The binder covers a largely nonpolar surface of HypC, a hydrogenase expression/formation protein from Methanocella. One side of this surface is formed by the target's amino-terminal segment and nearby strands. The other is helical, with methionine, valine, leucine and isoleucine side chains lying among acidic ones.

Target sequence: MCLAVLAQLKEIKEGNIAVADFGGLTQEVRLDLLEEPKIDDWVLVHTGFAIQVVDEKEAMEMKKVLDEVAAINEEMDNART

Starting binder, a 72-residue miniprotein: HFSPKMEHLKAHLTVVTTVMHEVKEIIRREGKDEGKVESAVRDLLYKYSAGLNLPDEFIERAKDGIFAYLMQ

Predicted structure:
């Protein structure tokens, strides 16, 4: 099983590249494996490639958990400062 | 580009995303058994966080959130 991260496509660029948002972090990802990627699609990303589109309802539910994780991470980072 | 704090955040989000996806597939195949789901979530969180030095508190809180998502 490959490790993957949930992201949302924010900008489609030339050359099958997109800017993806990973919960406040942005990186370029490759779209070569997706059939019809669109702005605002939710995707799983592995090794710089978007490998799968995630249904919007499912992605929003996953995002609630990921937002909780991000808040926990920020809380713990601040405690160490 | 990314600070060490941002790299840790991405690593944490990656582990949690992967666990949610894998256990969702287990539920699809085998059904929504609370005991099996909770065990799978815990086992996979520890498996994928190996070498990341995640605090036990983080793992337990993430587990609770993932479990709630899966059992809805």
């Amino acid at each position: 099983m490959c490790l993957a991260v949930l992201a949302q496509l924010k900008e489609i660029k030339e050359g099958n590249i997109a800017v993806a948002d990973f919960g406040g972090l942005t990186q370029e990802v490759r779209l070569d494996l997706l059939e019809e990627p669109k702005i605002d699609d939710w995707v799983l990303v592995h090794t710089g490639f978007a490998i799968q589109v995630v249904d919007e309802k499912e992605a929003m539910e996953m995002k609630k958990v990921l937002d909780e994780v991000a808040a926990i991470n920020e809380e713990m980072d601040n405690a160490r400062t | 580009h990314f600070s060490p704090k941002m790299e840790h955040l991405k690593a944490h989000l990656t582990v949690v995303t992967t666990v949610m996806h894998e256990v969702k597939e287990i539920i699809r195949r085998e059904g929504k058994d609370e005991g099996k789901v909770e065990s799978a979530v815990r086992d996979l969180l520890y498996k994928y966080s190996a070498g990341l030095n995640l605090p036990d508190e983080f793992i337990e809180r993430a587990k609770d959130g993932i479990f709630a998502y899966l059992m809805q």

The binder's first helix supplies most of the contacts, its third lies against the helical part of the target, and its second contributes through Tyr48. All structures and effects described here are computed by a model that predicts structure, and none rests on a binding measurement. Each round makes an edit to the best design so far, initially the starting binder, and is compared with that design.

## Round 1: H8R

His8, in the binder's first helix, has no lasting contact with the target. Replacing it with arginine is predicted to diminish binding greatly, and the edit is dropped. The variant cannot be placed reliably on the target, so contacts offer no explanation.

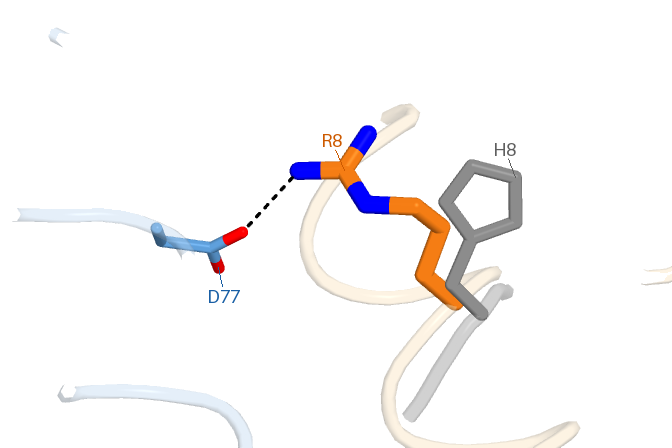
H8R near target Asp77, with the old side chain in gray, the new one in orange and target residues in blue. In every panel, a dashed line is a polar contact in that particular model; a bond that most other predictions lack is treated as absent in the text.

## Round 2: K10L

This edit puts leucine in place of binder Lys10, a first-helix residue that hydrogen-bonds to target Gln27. The result is a far poorer predicted binder with no dependable bound arrangement, so lysine stays. Leucine cannot form that hydrogen bond, which may matter in the context of the starting interface.

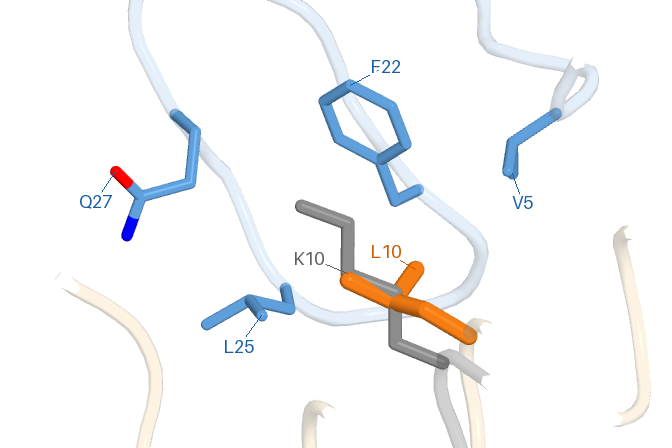
K10L with target Val5, Phe22, Leu25 and Gln27.

## Round 3: G65I

Gly65, in the binder's third helix, only grazes target Val65 and Glu68. Isoleucine here is predicted to be harmful and is not kept. It rests against both residues and target Ile72, but binder Lys5, Thr17 and Met20 lose touch with target Asp77, Ala4 and Leu66, respectively. The added bulk may shift the binder toward its third helix at the expense of its first.

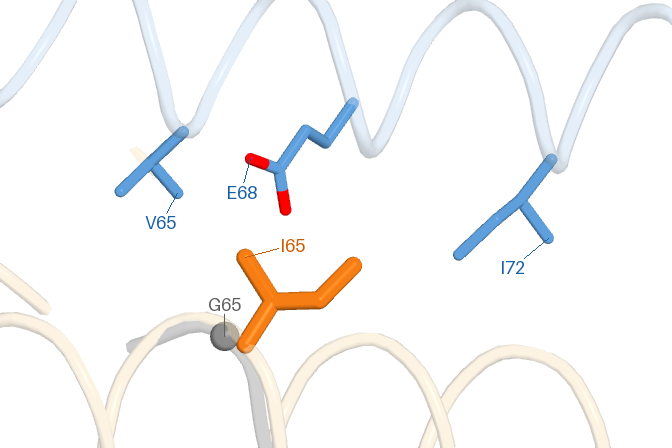
G65I beside target Val65, Glu68 and Ile72.

## Round 4: P55L

Leucine replaces Pro55, which sits in the loop before the binder's third helix and brushes target Met76 and Arg80. The variant is a poorer predicted binder and is set aside. Its position on the target is uncertain; proline's rigidity may help to organize the start of the helix.

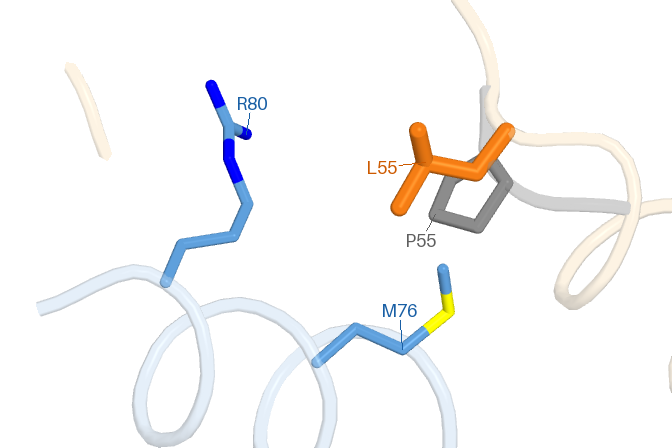
P55L near target Met76 and Arg80.

## Round 5: T14Q

Binder Thr14, in the first helix, lies against target Leu3 and Ala4. Glutamine in its place is predicted to be very harmful, so threonine stays. No well-defined complex emerges, perhaps because the longer polar side chain cannot fit so close to the target's amino-terminal segment.

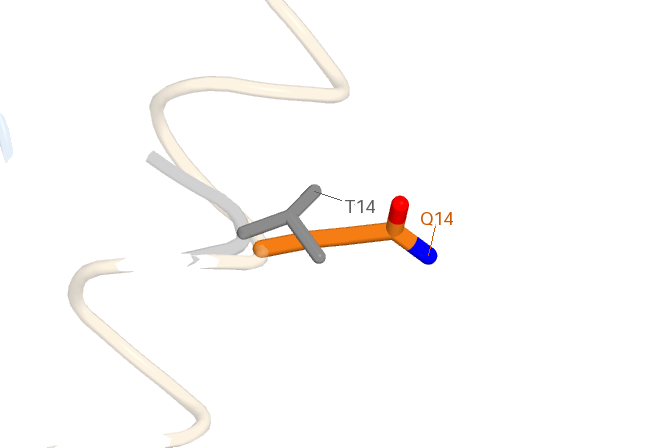
T14Q, with the old binder laid onto the new pose.

## Round 6: R61P

Proline replaces binder Arg61, which leans on target Ile72 and forms a salt bridge with target Glu75. This is predicted to diminish binding sharply, and the starting binder remains the best design so far. The model finds no convincing placement. Proline lacks the backbone hydrogen that helical bonding requires and probably distorts the third helix.

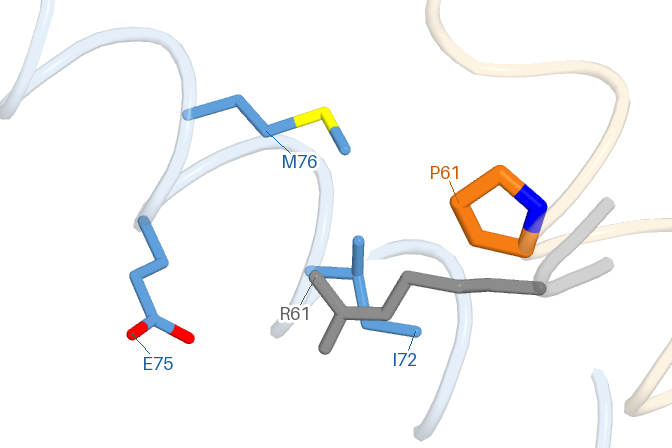
R61P with target Ile72, Glu75 and Met76.

## Round 7: H21L

His21, in the binder's first helix, touches target Met1 and Leu44. With leucine here, the design is a far better predicted binder and becomes the best design so far. Leu21 keeps target Leu44 and exchanges Met1 for Met62. This nonpolar patch probably suits leucine because covering it no longer means burying histidine's polar nitrogens.

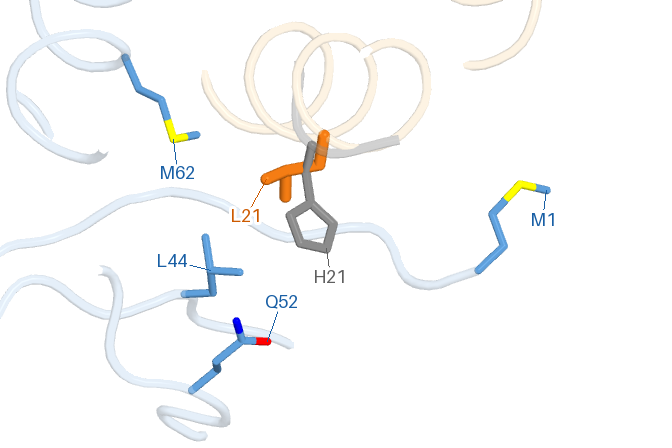
H21L among target Met1, Leu44, Gln52 and Met62.

## Round 8: Y69H

Binder Tyr69, in the third helix, now lies across target Glu61, Met62 and Val65. Changing it to histidine is predicted to be strongly harmful, and tyrosine is retained. His69 still meets target Glu61 and Val65 but trades Met62 for Lys64. A more polar ring may be poorly suited to the edge of this nonpolar surface.

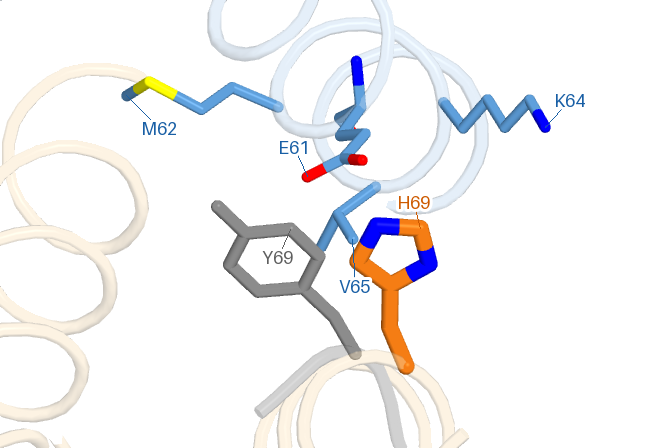
Y69H with target Glu61, Met62, Lys64 and Val65.

## Round 9: H12I

Isoleucine replaces binder His12, which hydrogen-bonds from the first helix to target Asn73. The edit is predicted to boost binding greatly and is carried forward with H21L. Ile12 presses against the same asparagine without a hydrogen bond, while binder Lys10, Thr14 and Phe58 gain contacts with target Phe22, Val5 and Asn73, respectively. Although some other contacts lapse, a closer fit seems to outweigh the lost polar bond.

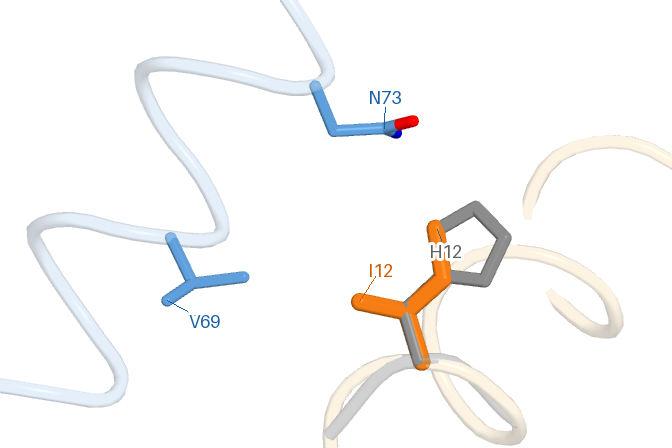
H12I beside target Val69 and Asn73.

## Round 10: T17I

Binder Thr17, in the first helix, sits against target Ala4 and Val5. Isoleucine at this position gives a much poorer predicted binder and is not kept. It touches target Val5, Leu6 and Leu66 but leaves Ala4, and binder Tyr48 loses target Leu3. The site may need threonine's smaller size or its hydroxyl, which could pair with the nearby target backbone.

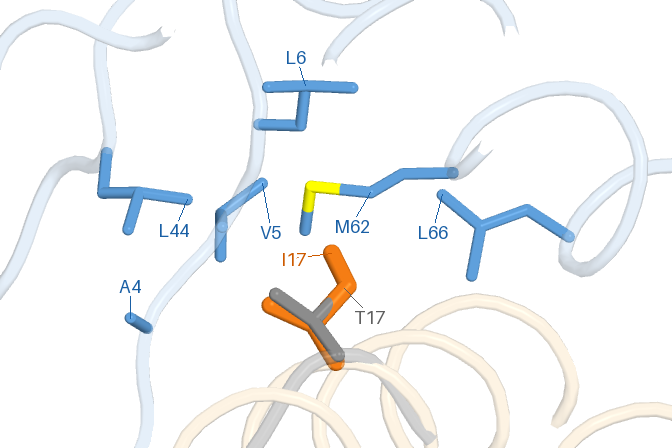
T17I among target Ala4, Val5, Leu6, Leu44, Met62 and Leu66.

## Round 11: M6E

Glutamate replaces Met6, which touches target Leu25 from the beginning of the binder's first helix. The edit is predicted to be helpful and joins H12I+H21L in the best design so far. Glu6 keeps the Leu25 contact, and binder Thr17 regains target Leu6. No new salt bridge accounts for the gain, but glutamate near a helix's amino terminus may stabilize the helix itself.

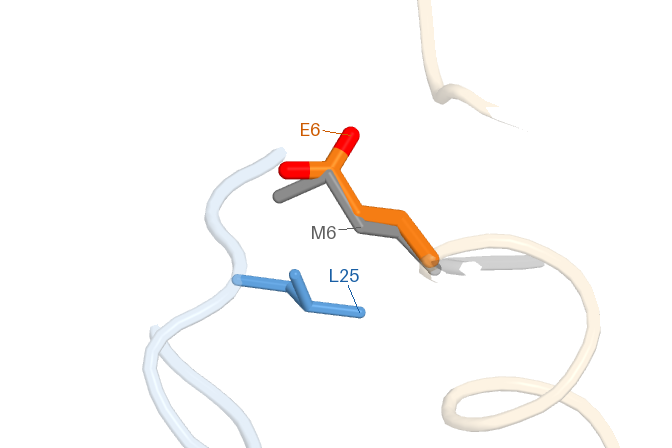
M6E next to target Leu25.

## Round 12: F58M

Binder Phe58, in the third helix, covers target Val69, Ile72, Asn73 and Met76. Methionine is predicted to be harmless here but brings no gain, so phenylalanine stays. Met58 keeps all these partners except Val69, suggesting that a flexible nonpolar chain can stand in for the ring.

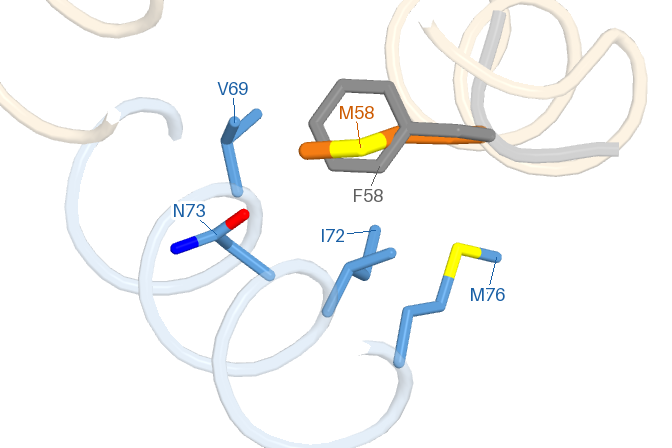
F58M with target Val69, Ile72, Asn73 and Met76.

## Round 13: K10M

Methionine replaces binder Lys10, which now touches target Phe22 as well as hydrogen-bonding to Gln27. Predicted binding is essentially unchanged, and the edit is not adopted. Met10 settles against target Val5, Phe22 and Leu25, so nonpolar contact plausibly offsets the lost hydrogen bond.

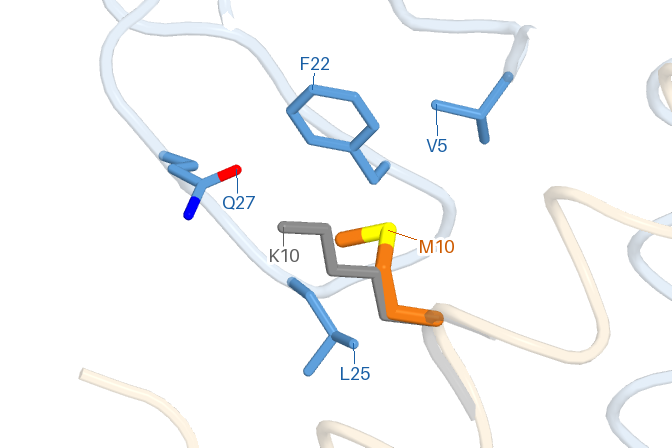
K10M among target Val5, Phe22, Leu25 and Gln27.

## Round 14: I12H

Binder Ile12, resting on target Asn73, is returned to histidine. This is predicted to diminish binding, so isoleucine remains. The hydrogen bond to Asn73 returns, but binder Phe58 loses contact with that residue. As in round 9, nonpolar packing appears to serve this position better than the hydrogen bond.

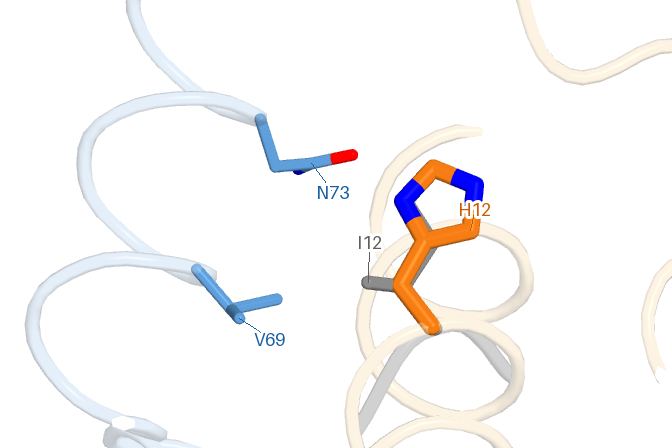
I12H beside target Val69 and Asn73.

## Round 15: Y69F

In the best design so far, binder Tyr69 hydrogen-bonds to target Glu58 and also touches Glu61, Met62 and Val65. Phenylalanine, which lacks the hydroxyl, gives an equally good predicted binder and is not carried forward. It loses Glu58 and keeps the others, implying that the hydrogen bond contributes little.

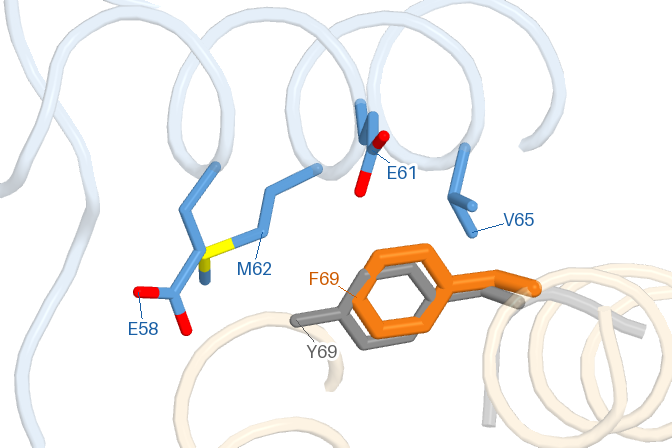
Y69F with target Glu58, Glu61, Met62 and Val65.

## Round 16: Y69A

Alanine removes the whole ring of binder Tyr69 from target Glu58, Glu61, Met62 and Val65. The edit is predicted to be neutral, and tyrosine stays. Ala69 scarcely reaches target Val65, while binder Thr17 picks up target Met62. The ring seems dispensable here, so the penalty in round 8 may reflect histidine's own chemistry or the earlier design in which it was tried.

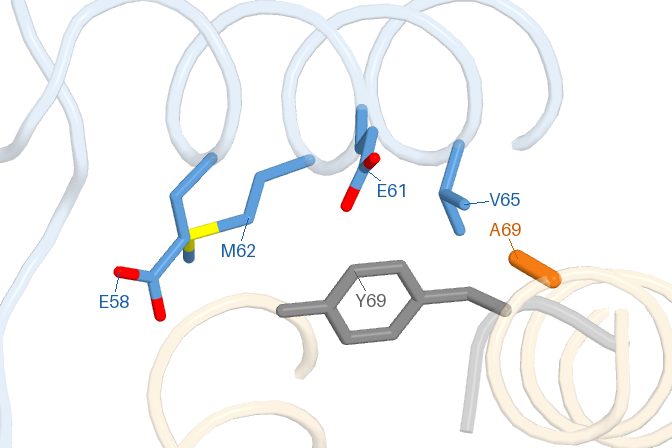
Y69A near target Glu58, Glu61, Met62 and Val65.

## Round 17: K10L

Leucine again replaces binder Lys10, the partner of target Phe22 and Gln27, this time alongside M6E+H12I+H21L. It is predicted to be harmless, though without benefit, and lysine is kept. Leu10 touches target Val5 and Phe22, and binder Lys5 gains a salt bridge with target Glu74. The contrast with round 2 suggests that the intervening edits make the interface less dependent on this lysine.

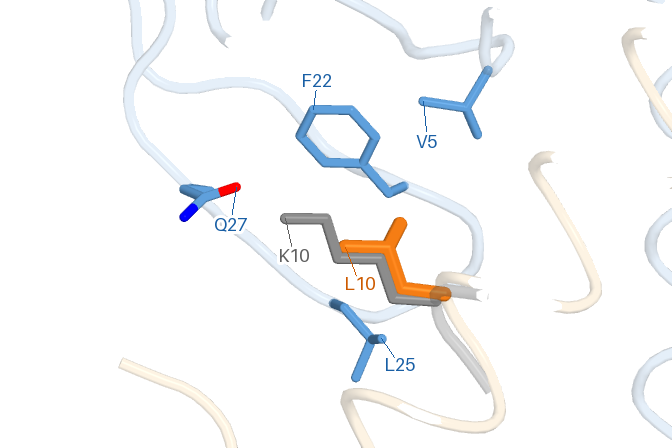
K10L beside target Val5, Phe22, Leu25 and Gln27.

## Round 18: L21M

Binder Leu21, which contacts target Leu44 and Met62, becomes methionine. The variant is a comparable predicted binder, so leucine remains. Met21 holds both contacts and adds target Met1, consistent with a site that favors nonpolar character more than one exact shape.

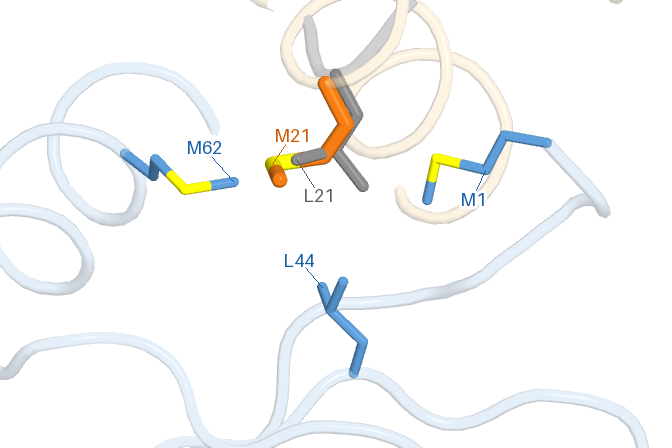
L21M among target Met1, Leu44 and Met62.

## Round 19: R61L

Leucine replaces binder Arg61, which touches target Ile72 and pairs with the charge of target Glu75. The edit is predicted to leave binding about the same and is not kept. Leu61 retains only the Ile72 contact. The salt bridge thus appears optional, which supports helix distortion as the reason for proline's effect in round 6.

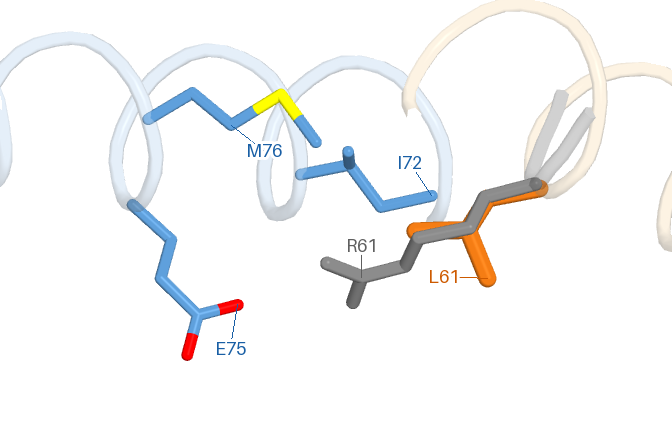
R61L with target Ile72, Glu75 and Met76.

## The resulting interface

The best design overall carries M6E+H12I+H21L. It is a far better predicted binder than the starting sequence, and its interface is modelled with confidence.

Its sequence: HFSPKEEHLKAILTVVTTVMLEVKEIIRREGKDEGKVESAVRDLLYKYSAGLNLPDEFIERAKDGIFAYLMQ

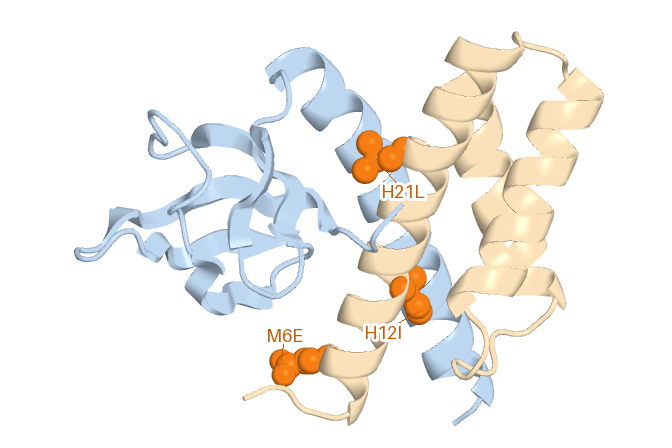
The whole final complex, with the target in pale blue, the binder in pale orange and side chains that differ from the start as orange spheres.

The predictions favor a binder whose first helix presents a nonpolar face to HypC. Leucine or methionine suits binder position 21, against target Leu44 and Met62, and isoleucine suits position 12, against target Asn73; histidine does less well at both. Binder Leu9, Leu13, Val16 and Met20 complete this face, although none was varied. Glutamate is preferred to methionine at position 6.

Along the target's amino-terminal segment, the models favor small side chains. Binder Thr14 lies against target Leu3 and Ala4, while in the final complex binder Thr17 and Thr18 hydrogen-bond to the backbone of target Leu6 and Ala4, respectively. The larger residues tried here, glutamine at 14 and isoleucine at 17, carry heavy predicted penalties.

With the three retained edits in place, other binder positions are predicted to be more tolerant. Position 10 accepts lysine, methionine or leucine, position 58 phenylalanine or methionine, position 61 arginine or leucine, and position 69 tyrosine, phenylalanine or alanine. Such tolerance need not transfer to a weaker predicted interface, as K10L shows. In the designs where they were tried, the predictions disfavor arginine at binder position 8, leucine in place of Pro55, proline at 61, bulky isoleucine at 65 and histidine at 69.